Student: The target is an anti-sigma factor antagonist from Streptomyces: MDRGTVGSASRGRLHVEIRHHGASAVVTVSGELDHHTADLLRESLEGCVDDGYARLVVDCSPLEFMDSTGLNVLLGARLKAEAAGGGVHLAGMQPVVARVFEITGAEAVFTVHDSVDAALAG

The starting design is a nanobody: QVQLVESGGALVQPGGSLRLSCAASGFTGRIVEMRWYRQAPGKEREWVAGIFLPIDLTSYEDSVEGRFTISRDDARNTVYLQMNSLKPEDTAVYYCAATEVRGGKLLSDYWGQGTQVTVSS

Modelled complex:
Amino acid sequence: MDRGTVGSASRGRLHVEIRHHGASAVVTVSGELDHHTADLLRESLEGCVDDGYARLVVDCSPLEFMDSTGLNVLLGARLKAEAAGGGVHLAGMQPVVARVFEITGAEAVFTVHDSVDAALAG
Amino acid sequence: QVQLVESGGALVQPGGSLRLSCAASGFTGRIVEMRWYRQAPGKEREWVAGIFLPIDLTSYEDSVEGRFTISRDDARNTVYLQMNSLKPEDTAVYYCAATEVRGGKLLSDYWGQGTQVTVSS
């Protein structure tokens, strides 16, 4: 599977774009992440790790909605990335999405950034 | 002050089983995640298994999946690692780690002192 500087896919109201930046994969998640759409993101993130990009930056800035199924996908990807020597960085969360992380305490188990640029610098 | 106490490490023969425990005490917030790591002599510490407690999500490193099972006993504030079909490469000091939050914000991460598992004939 070609993972050059741009890859993209959609399922329902979810759109996922992938690009590479050094040893990191930047995964931009747009629209709605729920039980109908979550498999697309799970497959995309796992594919990045399988391709050797264990440092994942998930750009949540265009993500408008997320439920607990979406959180499950992000938590699973984090553990897979950490097992490969990397981790998951979250960037640009909108308030409605950030609330899901706050209510569950999940923000504490990710590295969270205001922007993708901040995530890539660190 | 949160304390994590691991126990259950022992010397076992290949193919044997052990159950490790990690008991947490002294927390003032909510423990949201507990994880097991291991470190063999001369190697870096590596993640083994974890549980994210609010949604009961368990995950395992590939080489232990199907052999190790993480479980919880909330009444005792304890997490277990059941290790079956043990192999010599599972020999390591096993560490428990936990993440404590209050109001959704990180209070701290904590580590136990470790328990030795040795798989040898």
């Amino acid at each position: 599977m070609d993972r050059g500087t741009v890859g993209s896919a959609s399922r329902g109201r979810l759109h996922v774009e992938i690009r590479h930046h050094g040893a990191s994969a930047v995964v931009t998640v747009s629209g709605e992440l729920d039980h109908h759409t979550a498999d697309l993101l799970r497959e995309s993130l796992e594919g990045c790790v399988d391709d050797g990009y264990a440092r994942l930056v998930v750009d949540c800035s265009p993500l408008e909605f997320m439920d607990s199924t979406g959180l499950n996908v992000l938590l699973g990807a984090r553990l897979k990335a950490e097992a490969a020597g990397g981790g998951v960085h979250l960037a640009g969360m909108q308030p409605v999405v950030a609330r899901v992380f706050e209510i569950t305490g999940a923000e504490a188990v990710f590295t969270v950034h205001d922007s993708v640029d901040a995530a890539l610098a660190g | 002050q949160v304390q994590l106490v691991e126990s259950g490490g022992a010397l076992v023969q290949p193919g044997g089983s052990l159950r490790l425990s990690c008991a947490a005490s002294g927390f003032t917030g909510r423990i949201v995640e507990m994880r097991w790591y291991r470190q063999a002599p001369g190697k870096e510490r590596e993640w083994v298994a974890g549980i994210f407690l609010p949604i009961d999500l368990t995950s395992y490193e590939d080489s232990v999946e199907g052999r190790f099972t993480i479980s919880r006993d909330d009444a005792r504030n304890t997490v277990y690692l059941q290790m079956n079909s043990l192999k010599p490469e599972d020999t390591a000091v096993y560490y428990c780690a936990a993440t404590e939050v209050r109001g959704g914000k990180l209070l701290s991460d904590y580590w136990g002192q470790g328990t030795q598992v040795t798989v040898s004939s």

How does it sit on the target?

Tutor: The structures and binding effects we discuss are all computed, and none is measured. Numbering runs sequentially along each chain, without an antibody scheme.

The nanobody covers a mostly helical surface. In its CDR2 loop, Phe52 rests on target Leu75, Ala106 and Val109, Pro54 on Thr104, Ile55 on Asn72, and Leu57 on Asn72 and Leu75. In CDR1, Arg30 hydrogen-bonds to the backbone of target Ile103, and Glu33 forms a salt bridge with target Arg78, although binder Arg35 puts a like charge near that arginine. In CDR3, Thr99 meets target Val109 and Lys105 pairs with target Glu107. Framework Trp47 lies against target Leu79.

Student: Does making Thr58→Arg and Leu106→Lys in the binder sacrifice binding strength?

Tutor: No, predicted strength improves, and this variant becomes the working design. In CDR3, Leu106 only grazes target Ala108, whereas lysine settles against it, perhaps using the hydrocarbon part of its long side chain. Position 58 in CDR2 has no stable target contact before or after. Since the substitutions arrive together, this variant alone cannot divide the credit.

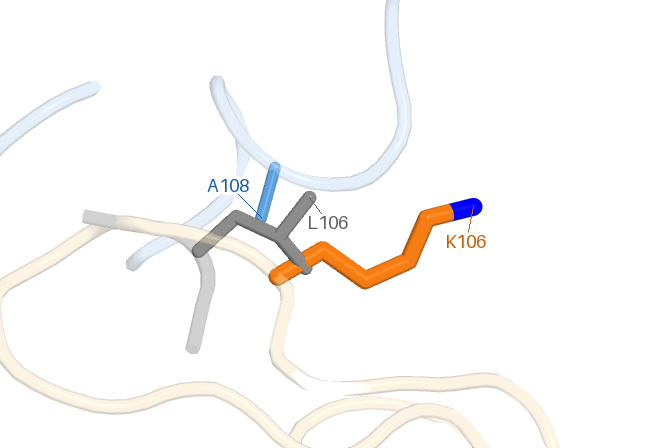
Binder Leu106→Lys beside target Ala108, with the old side chain gray, the new one orange and the target blue. Here and below, any dashes link polar atoms that lie close in one sampled model; a bond that most other predictions lack is treated as absent in the text.

Student: Is binding lost with Val32→Ala?

Tutor: Yes, predicted binding declines, so valine stays. This CDR1 residue only brushes target Val109, yet with alanine the nanobody cannot be placed reliably. So light a contact explains little; valine's extra bulk may help support the loop.

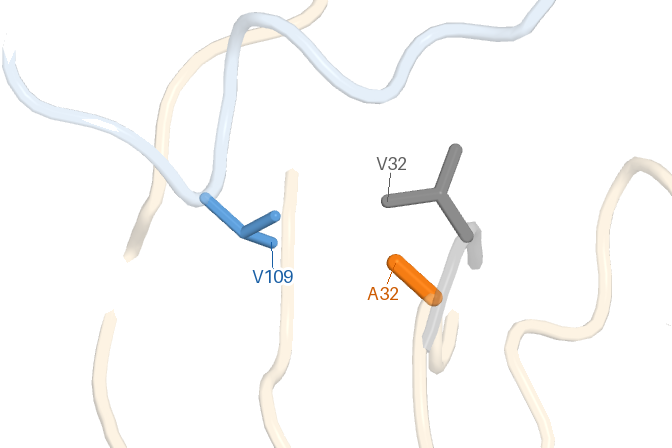
Binder Val32→Ala beside target Val109.

Student: How does Pro54→Asn with Lys105→Val look for binding?

Tutor: Poor; modelled binding deteriorates, and neither is kept. In the working design, Pro54 rests on target Thr104, while Lys105 now only skims target Ala108. The variant has no dependable binding arrangement. Losing proline's ring could loosen CDR2, but the CDR3 substitution may also contribute.

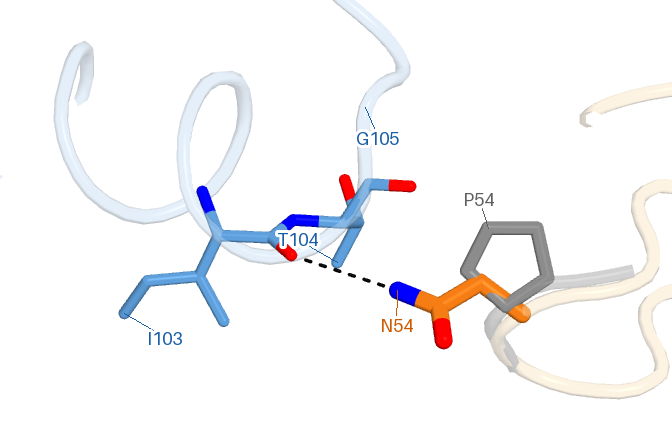
Binder Pro54→Asn with target Ile103, Thr104 and Gly105.

Student: Does Thr99→Ser with Lys105→Gly sacrifice binding strength?

Tutor: Yes, a great deal of predicted strength is sacrificed, and both are dropped. Serine lacks the methyl group of Thr99, which leans on target Val109, and glycine removes the side chain that skims target Ala108. The variant's placement is uncertain. Less packing and a floppier CDR3 are both plausible causes.

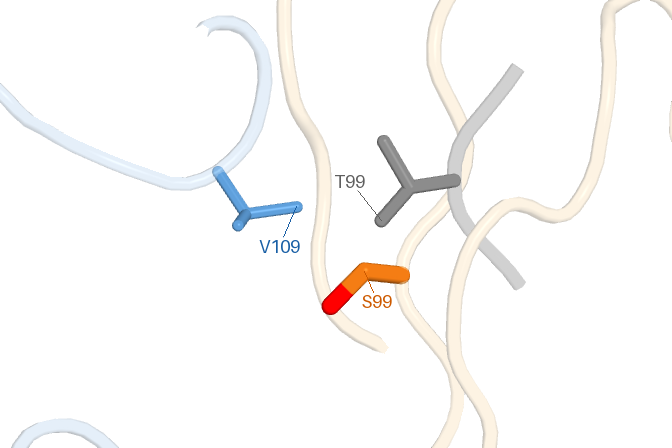
Binder Thr99→Ser beside target Val109.

Student: Is binding lost with Pro54→Gly and Lys106→Leu?

Tutor: Yes, computed binding declines sharply, so the working design stands. These replace residues resting on target Thr104 and Ala108, respectively, and no trustworthy complex emerges. Glycine frees a backbone that proline restrains, which could be costly, but its effect is mixed with that of restoring leucine.

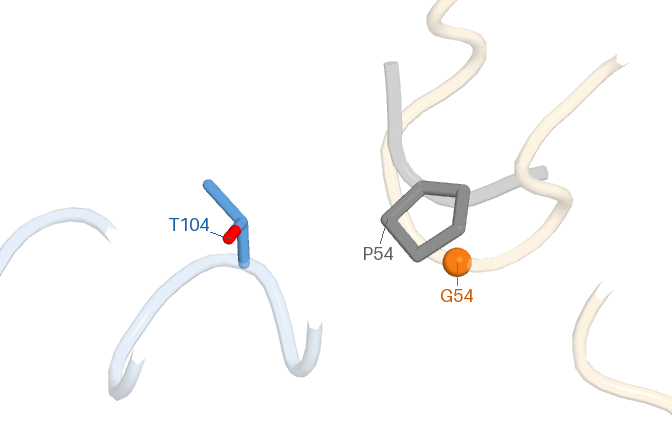
Binder Pro54→Gly beside target Thr104.

Student: How does Phe52→Asn look for binding?

Tutor: Very poor; predicted binding deteriorates greatly, and phenylalanine stays. Its ring spans target Leu75, Thr104, Ala106 and Val109, a largely nonpolar patch. With asparagine, the nanobody finds no convincing position. A small polar amide probably cannot cover that surface, and burying it without hydrogen-bond partners costs energy.

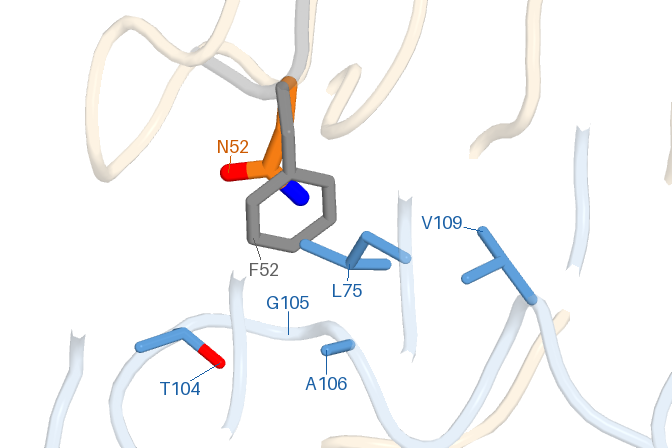
Binder Phe52→Asn among target Leu75, Thr104, Gly105, Ala106 and Val109.

Student: Does Leu57→Lys sacrifice binding strength?

Tutor: No, predicted strength improves greatly, and Lys57 joins the working design. Like leucine, it lies against target Asn72 and Leu75, but it also hydrogen-bonds to Asn72. A hydrocarbon stem with a polar tip seems to suit this mixed surface. Elsewhere, binder Arg30 regains its bond to the target Ile103 backbone, Ile55 returns to target Asn72, and Glu33 gains contact with target Val109, so the benefit may be spread out.

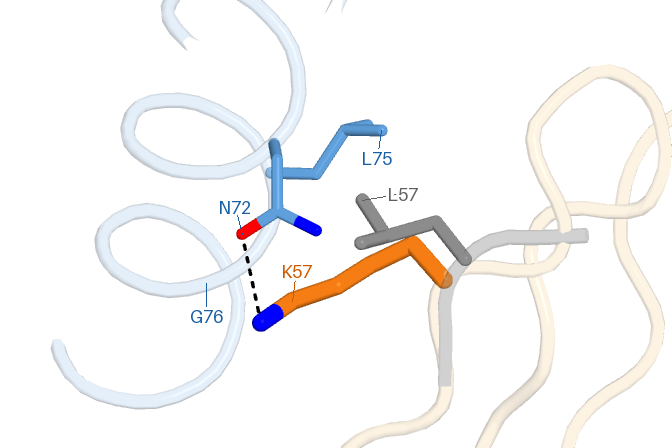
Binder Leu57→Lys with target Asn72, Leu75 and Gly76.

Student: Is binding lost with Arg30→Phe and Thr99→Ile?

Tutor: Yes, modelled binding falls steeply, and neither is carried forward. Phenylalanine still touches target Ile103, but its ring cannot supply arginine's hydrogen bond to the backbone. The nanobody also sits differently, with its residue 99 moving from target Val109 to Ser68. The new contacts apparently fail to replace the old arrangement.

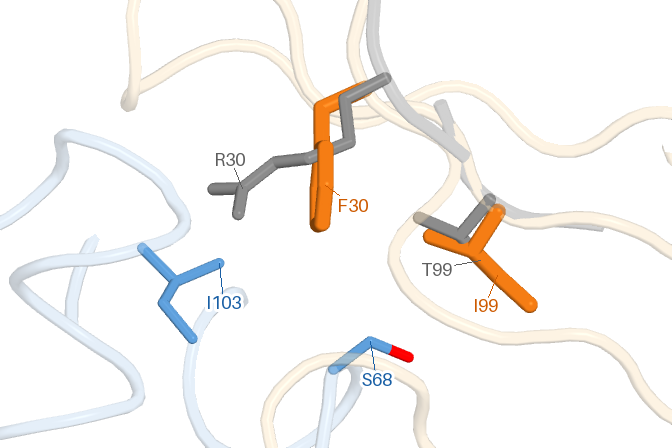
Binder Arg30→Phe and Thr99→Ile with target Ser68 and Ile103, the old binder overlaid on the new pose.

Student: How does Phe52→Tyr with Lys106→Leu look for binding?

Tutor: Very poor; expected binding deteriorates badly, and both are discarded. No reliable placement remains. Tyrosine adds a hydroxyl to the ring facing target Leu75, Thr104, Ala106 and Val109, where it might lack room or a partner. However, the lysine against target Ala108 goes too, so tyrosine cannot be singled out.

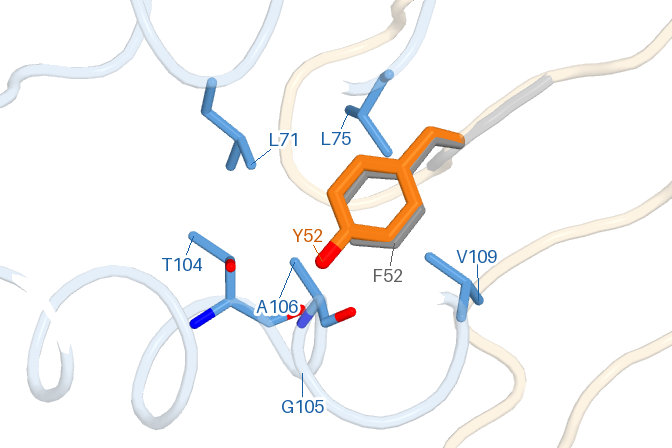
Binder Phe52→Tyr, overlaid on the earlier pose, with target Leu71, Leu75, Thr104, Gly105, Ala106 and Val109.

Student: Does Arg30→Val with Glu33→Gln sacrifice binding strength?

Tutor: Yes, much of the predicted strength is sacrificed, so neither stays. Valine loses the bond to the target Ile103 backbone and finds no lasting contact. Glutamine still meets target Val109, but offers target Arg78 a neutral hydrogen bond in place of a salt bridge. The nanobody shifts, and its Thr99 leaves target Val109. Either polar loss could matter.

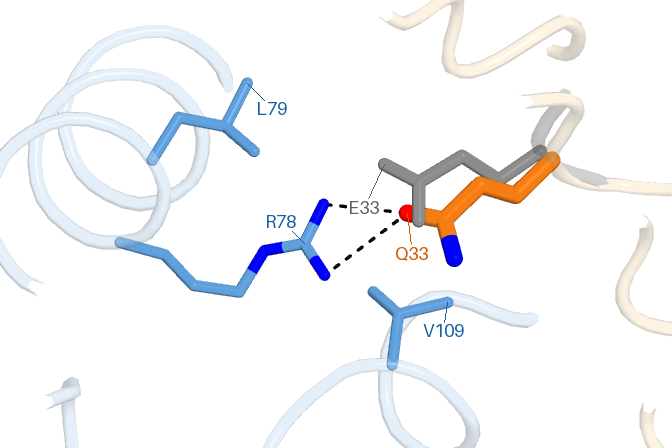
Binder Glu33→Gln with target Arg78, Leu79 and Val109.

Student: Is binding lost with Thr99→Leu?

Tutor: Yes, computed binding declines heavily, and threonine remains. Although larger and more hydrophobic, leucine hardly reaches target Val109, where threonine sits snugly. Binder Arg30 also loses its bond to target Ile103, Glu33 its contact with target Val109, and Lys106 its hold on target Ala108. Leucine's shape probably disturbs the surrounding fit.

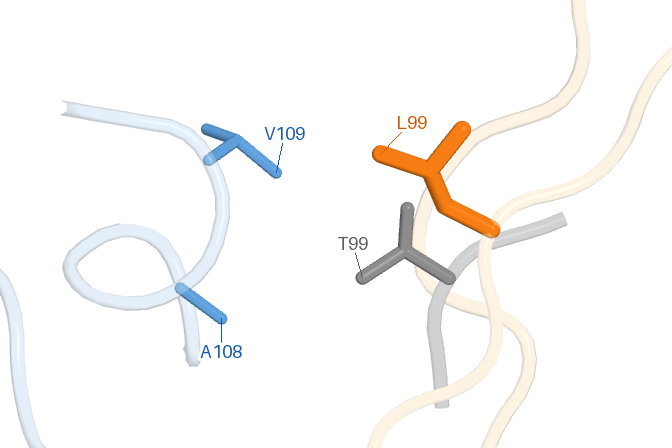
Binder Thr99→Leu with target Ala108 and Val109.

Student: How does Lys106→Leu alone look for binding?

Tutor: Very poor; predicted binding deteriorates severely, so lysine is retained. Lysine rests against target Ala108, while the leucine variant has no well-defined placement. This isolates position 106, and suggests that the same substitution could account for much of the loss when paired with Pro54→Gly or Phe52→Tyr.

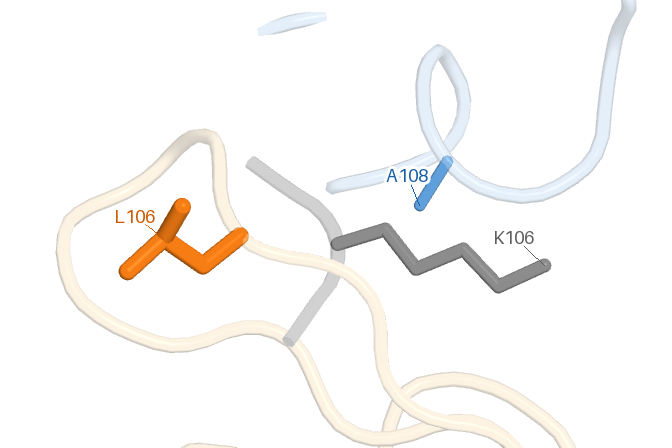
Binder Lys106→Leu, overlaid on the earlier pose, beside target Ala108.

Student: Does Val32→Ile with Lys57→Thr sacrifice binding strength?

Tutor: No, modelled strength improves, and both enter the working design. Valine only brushes target Thr104 and Gly105, whereas isoleucine, one carbon larger, nestles against Gly105. Threonine keeps lysine's hydrogen bond to target Asn72 and its contact with Asn72 and Leu75.

The gain comes despite binder Arg30 losing its bond to target Ile103, Glu33 leaving target Val109, and Ile55 leaving target Asn72. Better filling at 32 or a less flexible side chain at 57 might compensate, but their effects are not separated.

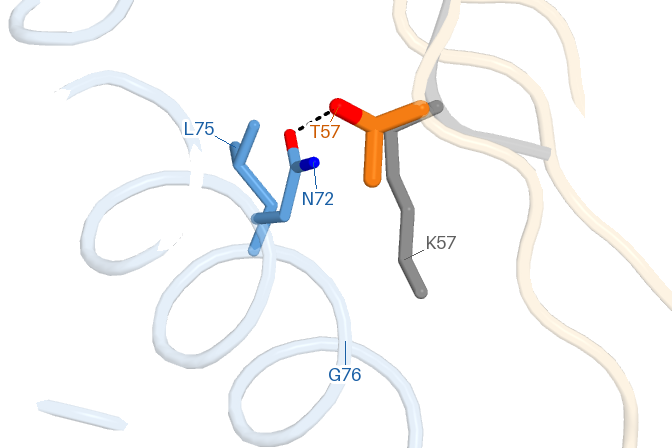
Binder Lys57→Thr with target Asn72, Leu75 and Gly76.

Student: Is binding lost with Lys106→Trp?

Tutor: Yes, predicted binding drops a long way, and lysine stays. By now it touches target Ala108 only lightly, but tryptophan makes no consistent target contact at all. Binder Leu107 takes up contact with Ala108, and Ile32 comes off target Gly105. The bulky ring may force CDR3 to rearrange.

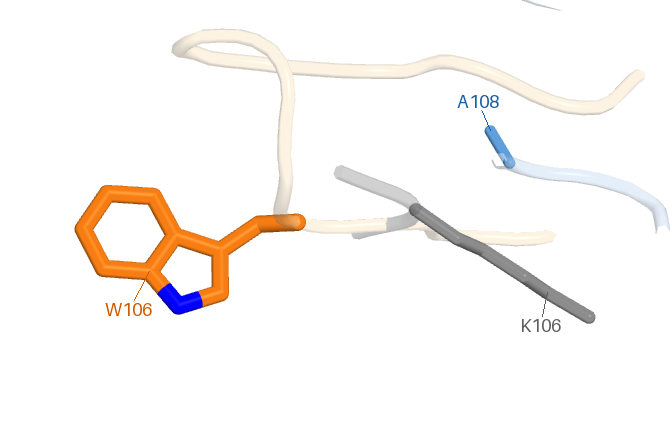
Binder Lys106→Trp beside target Ala108.

Student: How does Lys106→Leu look for binding in this working design?

Tutor: Poor; computed binding deteriorates, so it is set aside. Both side chains merely graze target Ala108, which leaves the difference unexplained locally. Farther away, binder Ile32 loses contact with target Gly105, and Thr57 loses its hydrogen bond to target Asn72. Lysine may help indirectly, by favoring a loop position that seats the rest of the interface.

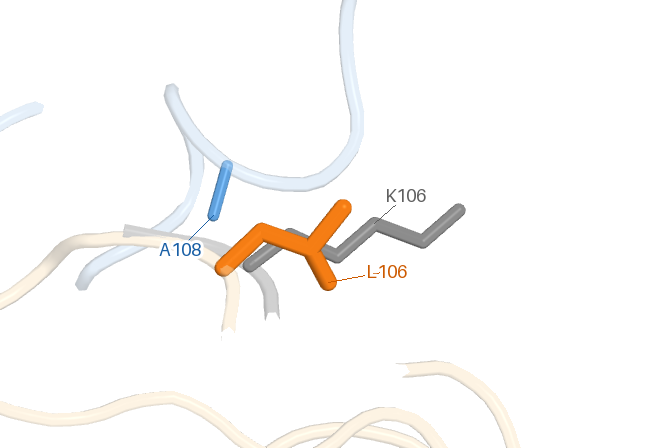
Binder Lys106→Leu beside target Ala108.

Student: Does Thr57→Arg with Gly104→Val sacrifice binding strength?

Tutor: Yes, the predicted sacrifice is large, and neither is adopted. Arginine keeps threonine's contacts and adds a hydrogen bond to the target Asn72 backbone. In CDR3, Gly104 skims target Glu107 and Ala108, while valine meets target Glu102 instead. Binder Ile55 and Lys106 gain contact with target Asn72 and Ala108, respectively.

However, framework Trp47 loses target Ala83, and framework Asp62 loses its salt bridge with target Lys80. Those losses may outweigh the gains, and either substitution could be responsible.

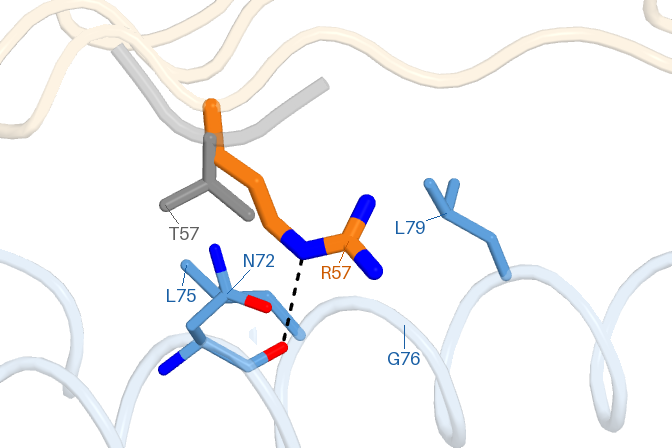
Binder Thr57→Arg with target Asn72, Leu75, Gly76 and Leu79.

Student: Is binding lost with Ile55→Pro?

Tutor: Yes, modelled binding declines greatly, and isoleucine is kept. In the working design it lies against target Leu71 and Leu75, while proline makes no sustained contact. Proline's compact ring probably cannot reach those leucines, and it may also distort CDR2.

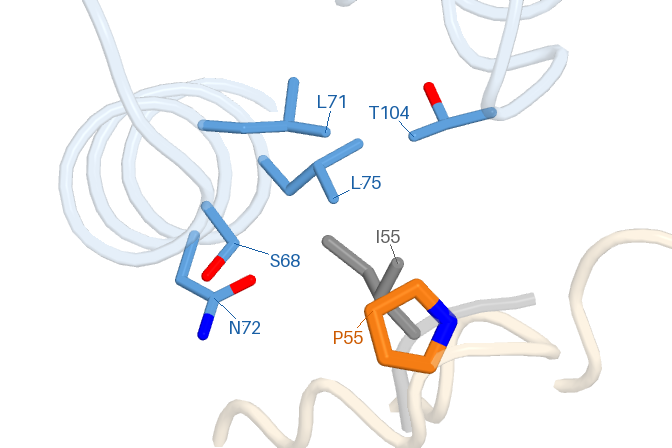
Binder Ile55→Pro with target Ser68, Leu71, Asn72, Leu75 and Thr104.

Student: Which design comes out best overall?

Tutor: The one carrying Val32→Ile, Leu57→Thr, Thr58→Arg and Leu106→Lys. It is predicted to bind far better than the start, with a confidently modelled interface.

Its sequence is: QVQLVESGGALVQPGGSLRLSCAASGFTGRIIEMRWYRQAPGKEREWVAGIFLPIDTRSYEDSVEGRFTISRDDARNTVYLQMNSLKPEDTAVYYCAATEVRGGKKLSDYWGQGTQVTVSS

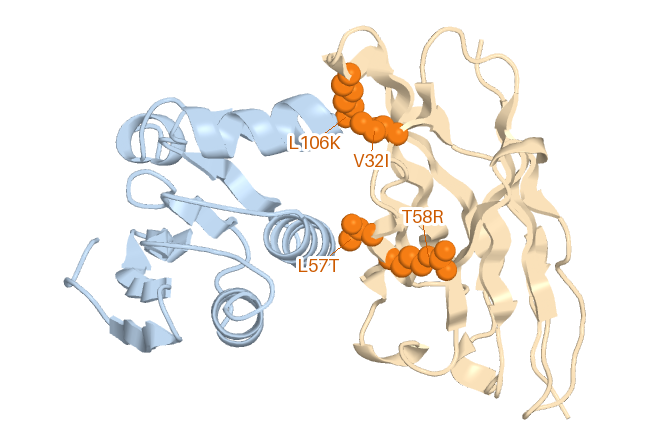
The whole final complex, with the target pale blue, the binder pale orange and side chains that differ from the start as orange spheres.

Student: What does this target want from a binder?

Tutor: The predictions favor a hydrophobic center: aromatic Phe52 over target Leu75, Ala106 and Val109, branched Ile55 against target Leu71 and Leu75, and Trp47 across target Leu79, Lys80 and Ala83. Binder Arg35 also leans on that Leu79, and Ile32 fills space by target Gly105.

Around this center, the favored design pairs acidic Glu33 and Asp62 with target Arg78 and Lys80, though neither salt bridge is tested alone. Binder position 57 does best with threonine or lysine, which combine packing with a hydrogen bond to target Asn72. In CDR3, the predictions prefer compact threonine at 99 and lysine at 106, even when direct contact is light.

They argue against shrinking binder residue 32, putting a small polar residue at 52 or proline at 55, and using leucine at 99 or large hydrophobes at 106. They also caution against accepting extra loop contacts when the framework loses its hold on the target.